The binder covers a patch of strands and loops on beta-glucosidase from Petromyces alliaceus, where aromatic and aliphatic side chains lie among polar and charged ones.

Target sequence: MPESDLWTGGSTTRILNLTEGSYIDYRRFDALNIEPRFEFGFGLTYTTSNYSDLGISHTDADCSYYPPPGEIMEGGLESLWDVVAVVTARVSNAGEVTASEVPQLYMGIPGAPAEQLRGFTKILLEPDETKSVHFPLTRHDLSQWDTELQSCYLQRGEYKVYVGSSSRDIRLTGTLAF

The starting design is a helical minibinder of 78 residues: GKERLVRELRGYLNDPEGFLERLRKYYESEGEDPREIDEVVKLMRRAYMRYGVSPHLMVRMVQTFDFLELLAFLRSVQ

The predicted pose of the binder on its target:
């Protein structure tokens, strides 16, 4: 999995920045009363970001139904950790303040519960700034377990791709097929 | 510190319960609220048990977020 420039250092300042000093003061006061302060922050910042240019691509890695035989490593067969697909998007800050964004990838996997978190990153965006985000998907990320064969398998079919700012705020959708 | 924690958690990739216990001990040593630590552990366990979140993604969560950010993130991805 390529380590990407998508990892950005940051703080929870975006969650707090709608009234910068006031929120910091209120958070210290709220800590004495043990009230959840973050419910407010996440919901409000989602509306100042724009997502575009969803890309979905296969890699050259083996995507056969059963993983090819090979070395057993910590965490199972080595090939389970091969990246078989990459999801990309562009994220921009339409707001007037520099803020952090946490773009998230959810996958609809055949035969599994609907939306499953399969990627995220934290990026810092200045006003009007756009950054590309990349979500590599390993064979393991998309596979299911066959208890009879004691093996992972990568089901054929249509995998739904969901990219957004939370599980309840999906901005881009697409399809990955094997 | 956190760099040491992340390095140690990579040693638990095939032991999710050991992962969670090591993580709990870290946040306890940092003085975080025990009730919130319980919630982080519970939500992270649910992520891997119910939603198939990989141990590698769990390490990335710990690496990416401070404690309160992590709690908020885990709540949001349910």
């Amino acid at each position: 999995m390529p380590e990407s420039d998508l990892w950005t250092g940051g703080s929870t300042t975006r969650i707090l920045n709608l009234t910068e000093g006031s929120y910091i003061d209120y958070r210290r006061f709220d800590a004495l009363n043990i009230e959840p302060r973050f419910e407010f922050g996440f919901g409000l910042t989602y509306t100042t970001s724009n997502y575009s240019d969803l890309g979905i691509s296969h890699t050259d890695a083996d995507c056969s139904y059963y993983p090819p035989p090979g070395e057993i490593m910590e965490g199972g067969l080595e090939s389970l950790w091969d990246v078989v697909a990459v999801v990309t998007a562009r994220v921009s800050n339409a707001g007037e303040v520099t803020a952090s964004e946490v773009p998230q990838l959810y996958m609809g996997i055949p035969g599994a519960p609907a939306e499953q978190l399969r990627g995220f990153t934290k990026i810092l965006l200045e006003p009007d700034e756009t950054k590309s985000v990349h979500f590599p998907l390993t064979r393991h990320d998309l596979s299911q377990w066959d208890t009879e064969l004691q093996s992972c398998y990568l089901q054929r079919g249509e995998y739904k791709v969901y990219v957004g700012s939370s599980s309840r705020d999906i901005r881009l959708t697409g399809t990955l097929a094997f | 510190g956190k760099e040491r924690l992340v390095r140690e958690l990579r040693g638990y990739l095939n032991d999710p319960e050991g992962f969670l216990e090591r993580l709990r001990k870290y946040y306890e040593s940092e003085g975080e609220d025990p009730r919130e630590i319980d919630e982080v552990v519970k939500l992270m366990r649910r992520a891997y048990m119910r939603y198939g979140v990989s141990p590698h993604l769990m390490v990335r969560m710990v690496q990416t977020f401070d404690f309160l950010e992590l709690l908020a993130f885990l709540r949001s991805v349910q």

All structures and binding outcomes here are computed, and none has been measured. Each step makes one replacement in the working design, the best binder so far.

## Step 1: F73I

For binding, is F73I an upgrade or a downgrade? A large predicted downgrade. In binder helix 5, F73 rests against target V102, Q104, L117 and F120, whereas isoleucine keeps only V102 and Q104. Its short, branched side chain probably cannot reach across this patch. F73 stays.

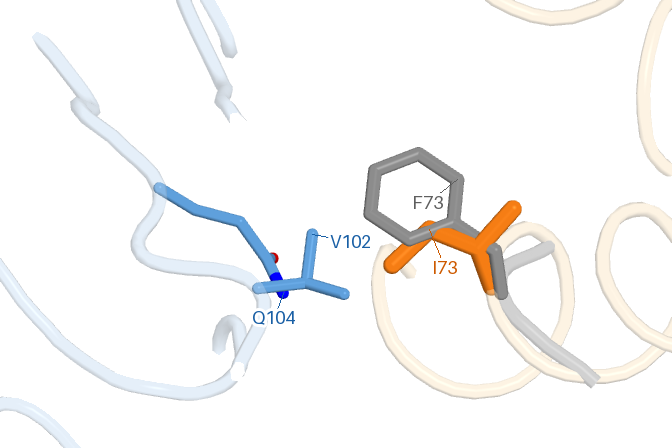
F73I beside target V102 and Q104, with the old side chain gray, the new one orange and target residues blue. Each close-up shows one of several predicted models, with close polar atoms joined by dashes; some don't hold up in repeat predictions, and the text doesn't count them.

## Step 2: A72G

Would A72G bind any differently from the working design? Essentially no differently, by prediction, so A72 stays. Glycine gives up this helix 5 residue's contacts with target F38 and F42, suggesting that the methyl group contributes little.

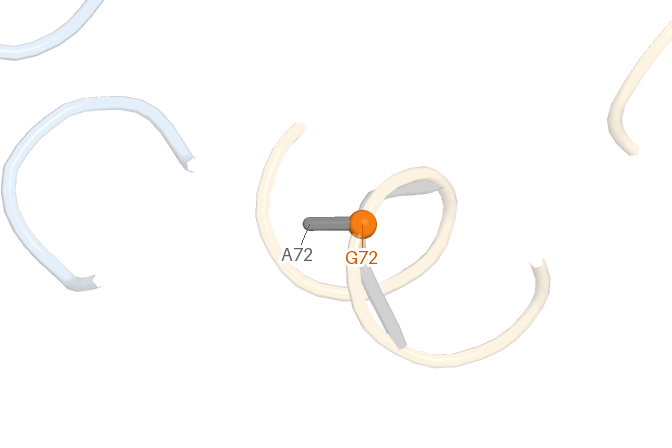
A72G, with no target residue near enough to draw.

## Step 3: R35W

Should we expect R35W to raise or lower binding? Neither; it likely stays level. Arginine and tryptophan both lack a lasting target contact at this helix 3 position, and R35 remains.

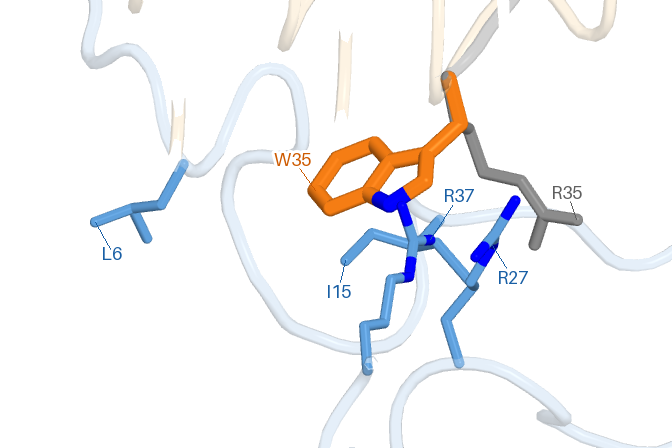
R35W with target L6, I15, R27 and R37.

## Step 4: S54Y

If we can afford only improvements, does S54Y qualify? It doesn't; predicted binding falls. The binder's loop serine grazes target H140 and D141, while tyrosine leans on target R118 and hydrogen-bonds to D141. The binder shifts, and its V53 replaces its L57 against target L117. Accommodating the ring may cost more than the new contacts repay, so S54 stays.

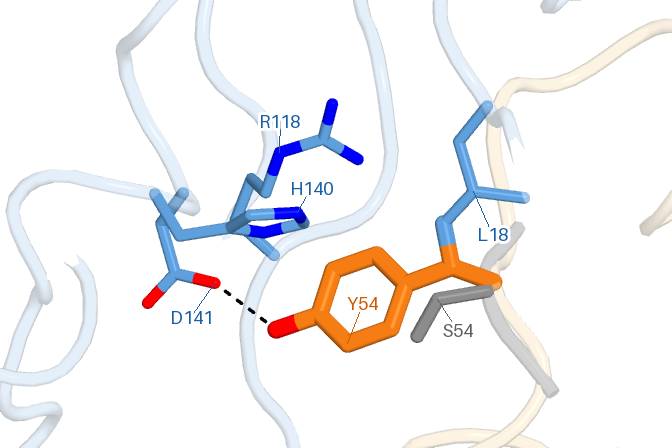
S54Y with target L18, R118, H140 and D141.

## Step 5: L57T

Is binding worse or better with L57T? Worse, in the model. From binder helix 4, L57 nestles against target L117, R118 and F120. The smaller, more polar threonine only skims F120, so lost hydrophobic packing is the likely cause. We keep L57.

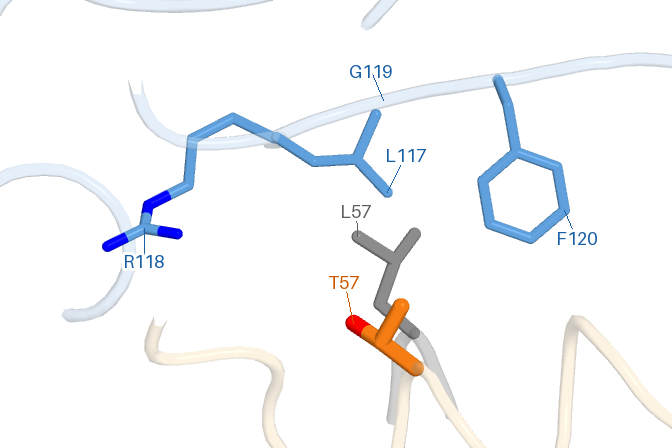
L57T with target L117, R118, G119 and F120.

## Step 6: Y51F

Is Y51F an upgrade or a downgrade? Neither; the prediction is a sideways move. This binder loop residue trades a hydrogen bond from its backbone to target R118 for glancing contact with Q116 and L117. The hydroxyl appears dispensable, but without a gain Y51 stays.

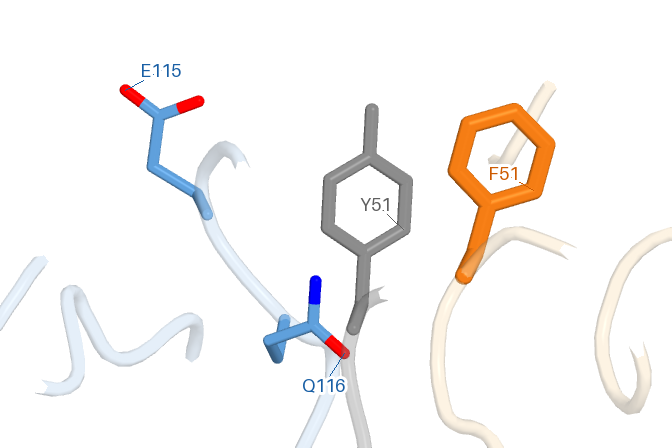
Y51F beside target E115 and Q116.

## Step 7: E69D

Would E69D make the binder hold on any differently? Yes, more weakly, by prediction. Both acids form a salt bridge from binder helix 5 to target K122, so the contacts alone don't explain the loss. Perhaps the shorter aspartate makes the bridge with poorer geometry. E69 remains.

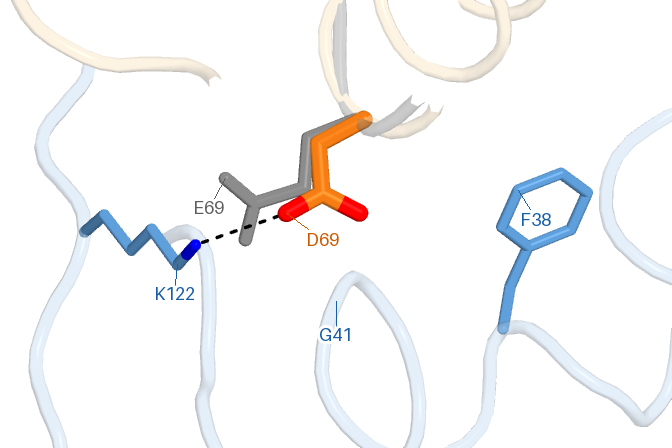
E69D with target F38, G41 and K122.

## Step 8: R50N

Would R50N be expected to raise or lower binding? Neither, most likely. R50, in binder helix 3, has no settled target contact, and asparagine merely brushes target Q116. The replacement is set aside.

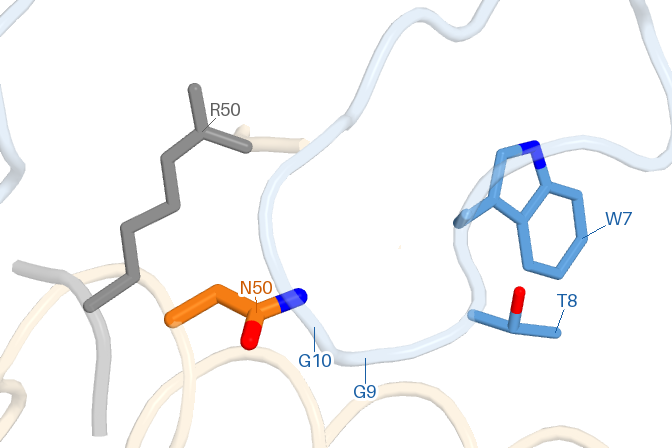
R50N with target W7, T8, G9 and G10.

## Step 9: L68S

With a budget only for improvements, does L68S qualify? It doesn't; predicted binding drops sharply. In binder helix 5, L68 only grazes target R27, yet with serine that touch disappears and the binder sits differently. So faint a contact hardly explains the loss; leucine may instead support the binder's own fold. L68 stays.

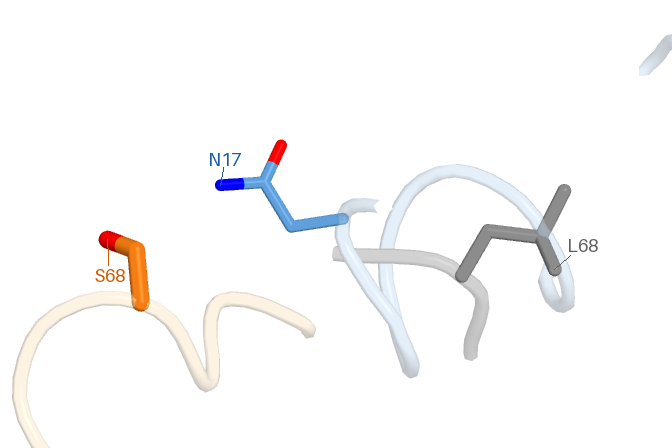
L68S near target N17.

## Step 10: F73Y

Is binding worse or better with F73Y? Far worse, as modelled. The binder can no longer be placed reliably, so we cannot say what replaces its F73 contacts with target V102, Q104, L117 and F120. The added hydroxyl may be hard to fit or bury there. We keep F73.

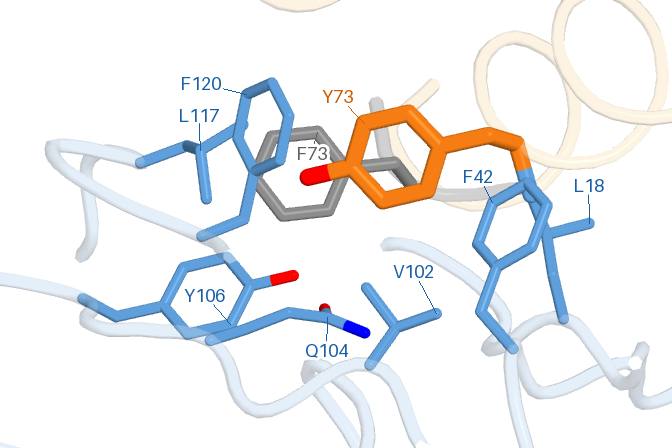
F73Y with target residues including V102, Q104, L117 and F120.

## Step 11: R4E

Is R4E an upgrade or a downgrade? Neither; computed binding holds steady. The charge reverses in binder helix 1, but neither side chain engages the target, and R4 remains.

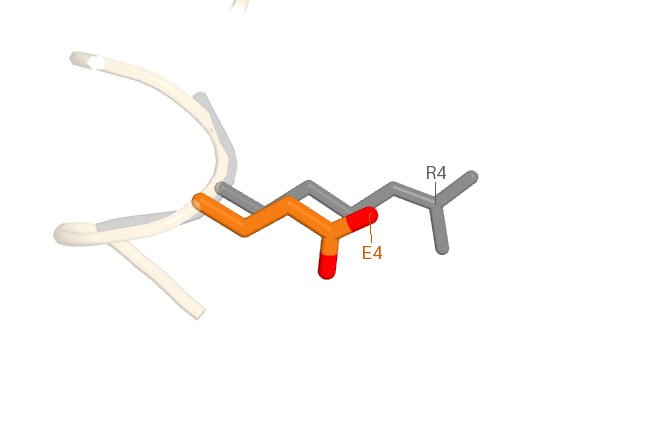
R4E, with no target residue within drawing range.

## Step 12: F73M

Would F73M bind any differently from the working design? Yes, more strongly, by prediction. Methionine keeps target V102, Q104 and F120 while releasing L117. As the binder shifts, its V53 meets target L117, its F65 reaches target K122, and its S76 hydrogen-bonds to target Q104. Binder H56 and V77 lose target W81 and L117, respectively.

A flexible, unbranched chain may suit this patch because it reaches target F120, which isoleucine misses, without tyrosine's bulk or hydroxyl. F73M enters the working design.

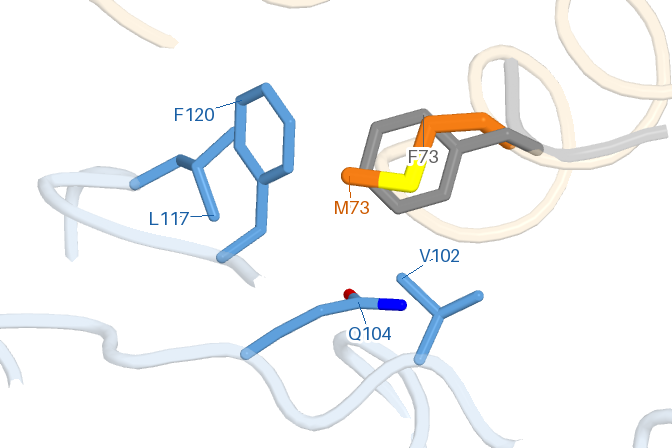
F73M with target V102, Q104, L117 and F120.

## Step 13: D66N

Against this new working design, should D66N raise or lower binding? Neither is expected. This binder loop position makes no persistent target contact with or without its charge, so D66 stays.

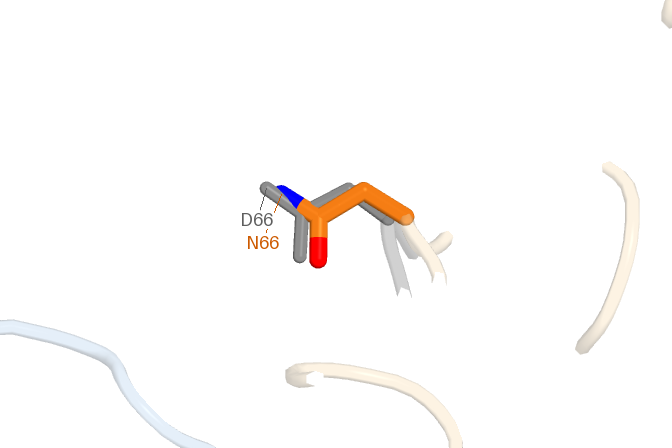
D66N, with no target residue close enough to show.

## Step 14: E39I

If only stronger binding earns a place, does E39I qualify? It doesn't; predicted binding is flat. Isoleucine reaches from binder helix 3 to target I34, where glutamate has no regular partner, but this hydrophobic contact apparently adds little. E39 remains.

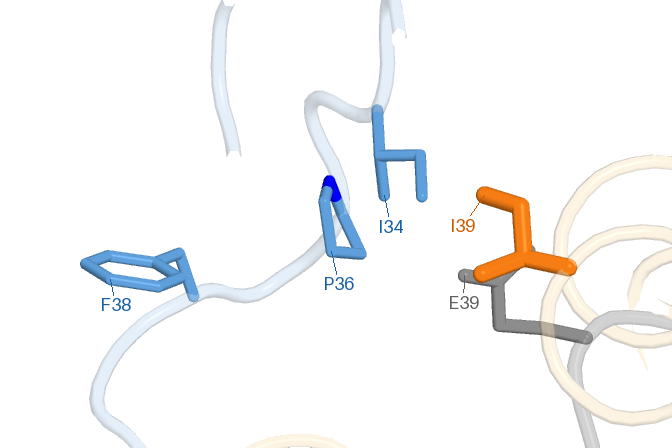
E39I with target I34, P36 and F38.

## Step 15: L43I

Is binding worse or better with L43I? Much worse, by prediction. Neither residue holds a target contact from binder helix 3, so direct contacts offer no explanation. The binder adopts a different placement, perhaps because branching next to the backbone disturbs its helix packing. We keep L43.

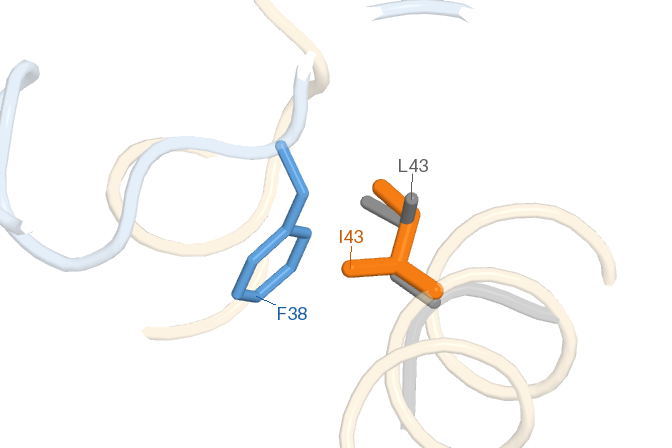
L43I near target F38.

## Step 16: Y51R

Is Y51R an upgrade or a downgrade? A predicted upgrade. In the working design, Y51 only skims target Q116 and L117. Arginine forms a salt bridge with target E115 and hydrogen-bonds to that residue's backbone and to target S167, while its own backbone pairs with that of target L117. The backbones of binder G52 and R75 also gain bonds to target Q116 and R168, though binder L57 leaves target R118 and binder V77 loses a bond to target S167.

A long, positive hydrogen-bond donor plausibly suits this polar edge better than either aromatic ring. Y51R joins F73M in the working design.

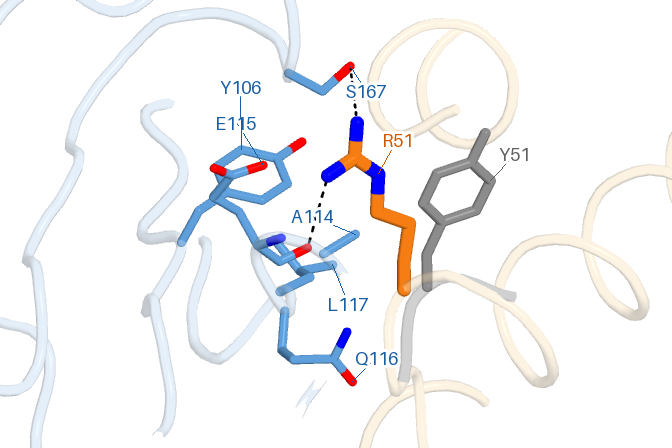
Y51R with target Y106, A114, E115, Q116, L117 and S167.

## Step 17: R50S

Would R50S bind any differently? Essentially no differently, in the model. Binder position 50 now hydrogen-bonds to target Q116 through its backbone, which serine does too, so the side chain seems unimportant. R50 stays.

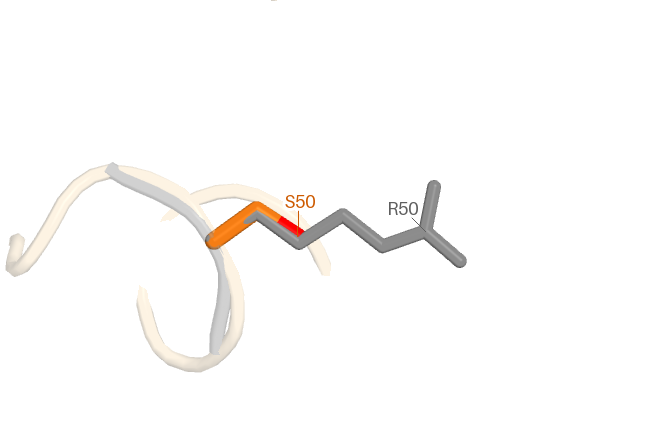
R50S, with no target residue near enough to appear.

## Step 18: R60L

Should we expect R60L to raise or lower binding? Neither; it likely stays unchanged. In binder helix 4, leucine preserves arginine's packing against target F120 but loses its hydrogen bond to that residue's backbone. Packing may be enough here. R60 remains.

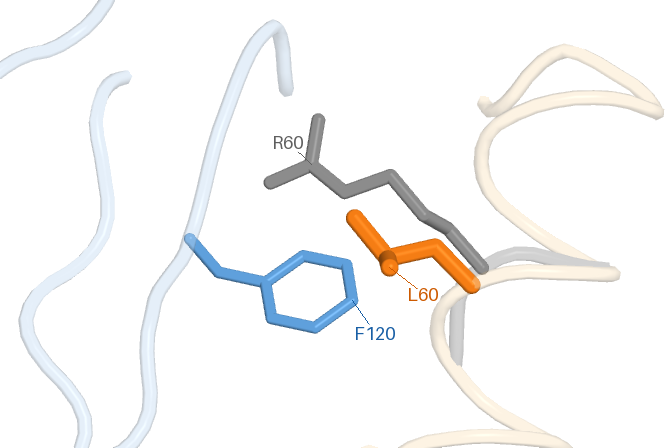
R60L against target F120.

## What this target wants

The best design overall carries F73M+Y51R and is predicted to bind far better than the start: GKERLVRELRGYLNDPEGFLERLRKYYESEGEDPREIDEVVKLMRRAYMRRGVSPHLMVRMVQTFDFLELLAMLRSVQ

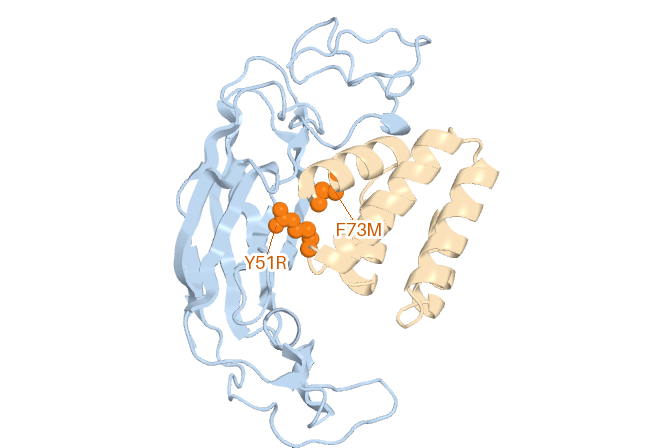
The final complex, with the target pale blue, the binder pale orange and F73M+Y51R as orange spheres.

The predictions favor a largely hydrophobic cover over target F120, supplied by binder L57, R60, M61, T64, F65 and M73. Binder position 73, which also meets target V102 and Q104, does best with flexible methionine, and position 57 prefers leucine to threonine. Around that center, they favor long charged side chains: binder R51 facing target E115, and binder E69 facing target K122. Binder G52 and S76 add hydrogen bonds.

They argue against isoleucine or tyrosine at binder position 73, a shorter acid at 69 and a bulky ring at 54. They also favor keeping binder L43 and L68, which may matter through the fold despite making little or no target contact. The replacements tried at binder positions 4, 35, 39, 50, 60, 66 and 72 leave predicted binding about the same, even where a contact is gained or lost.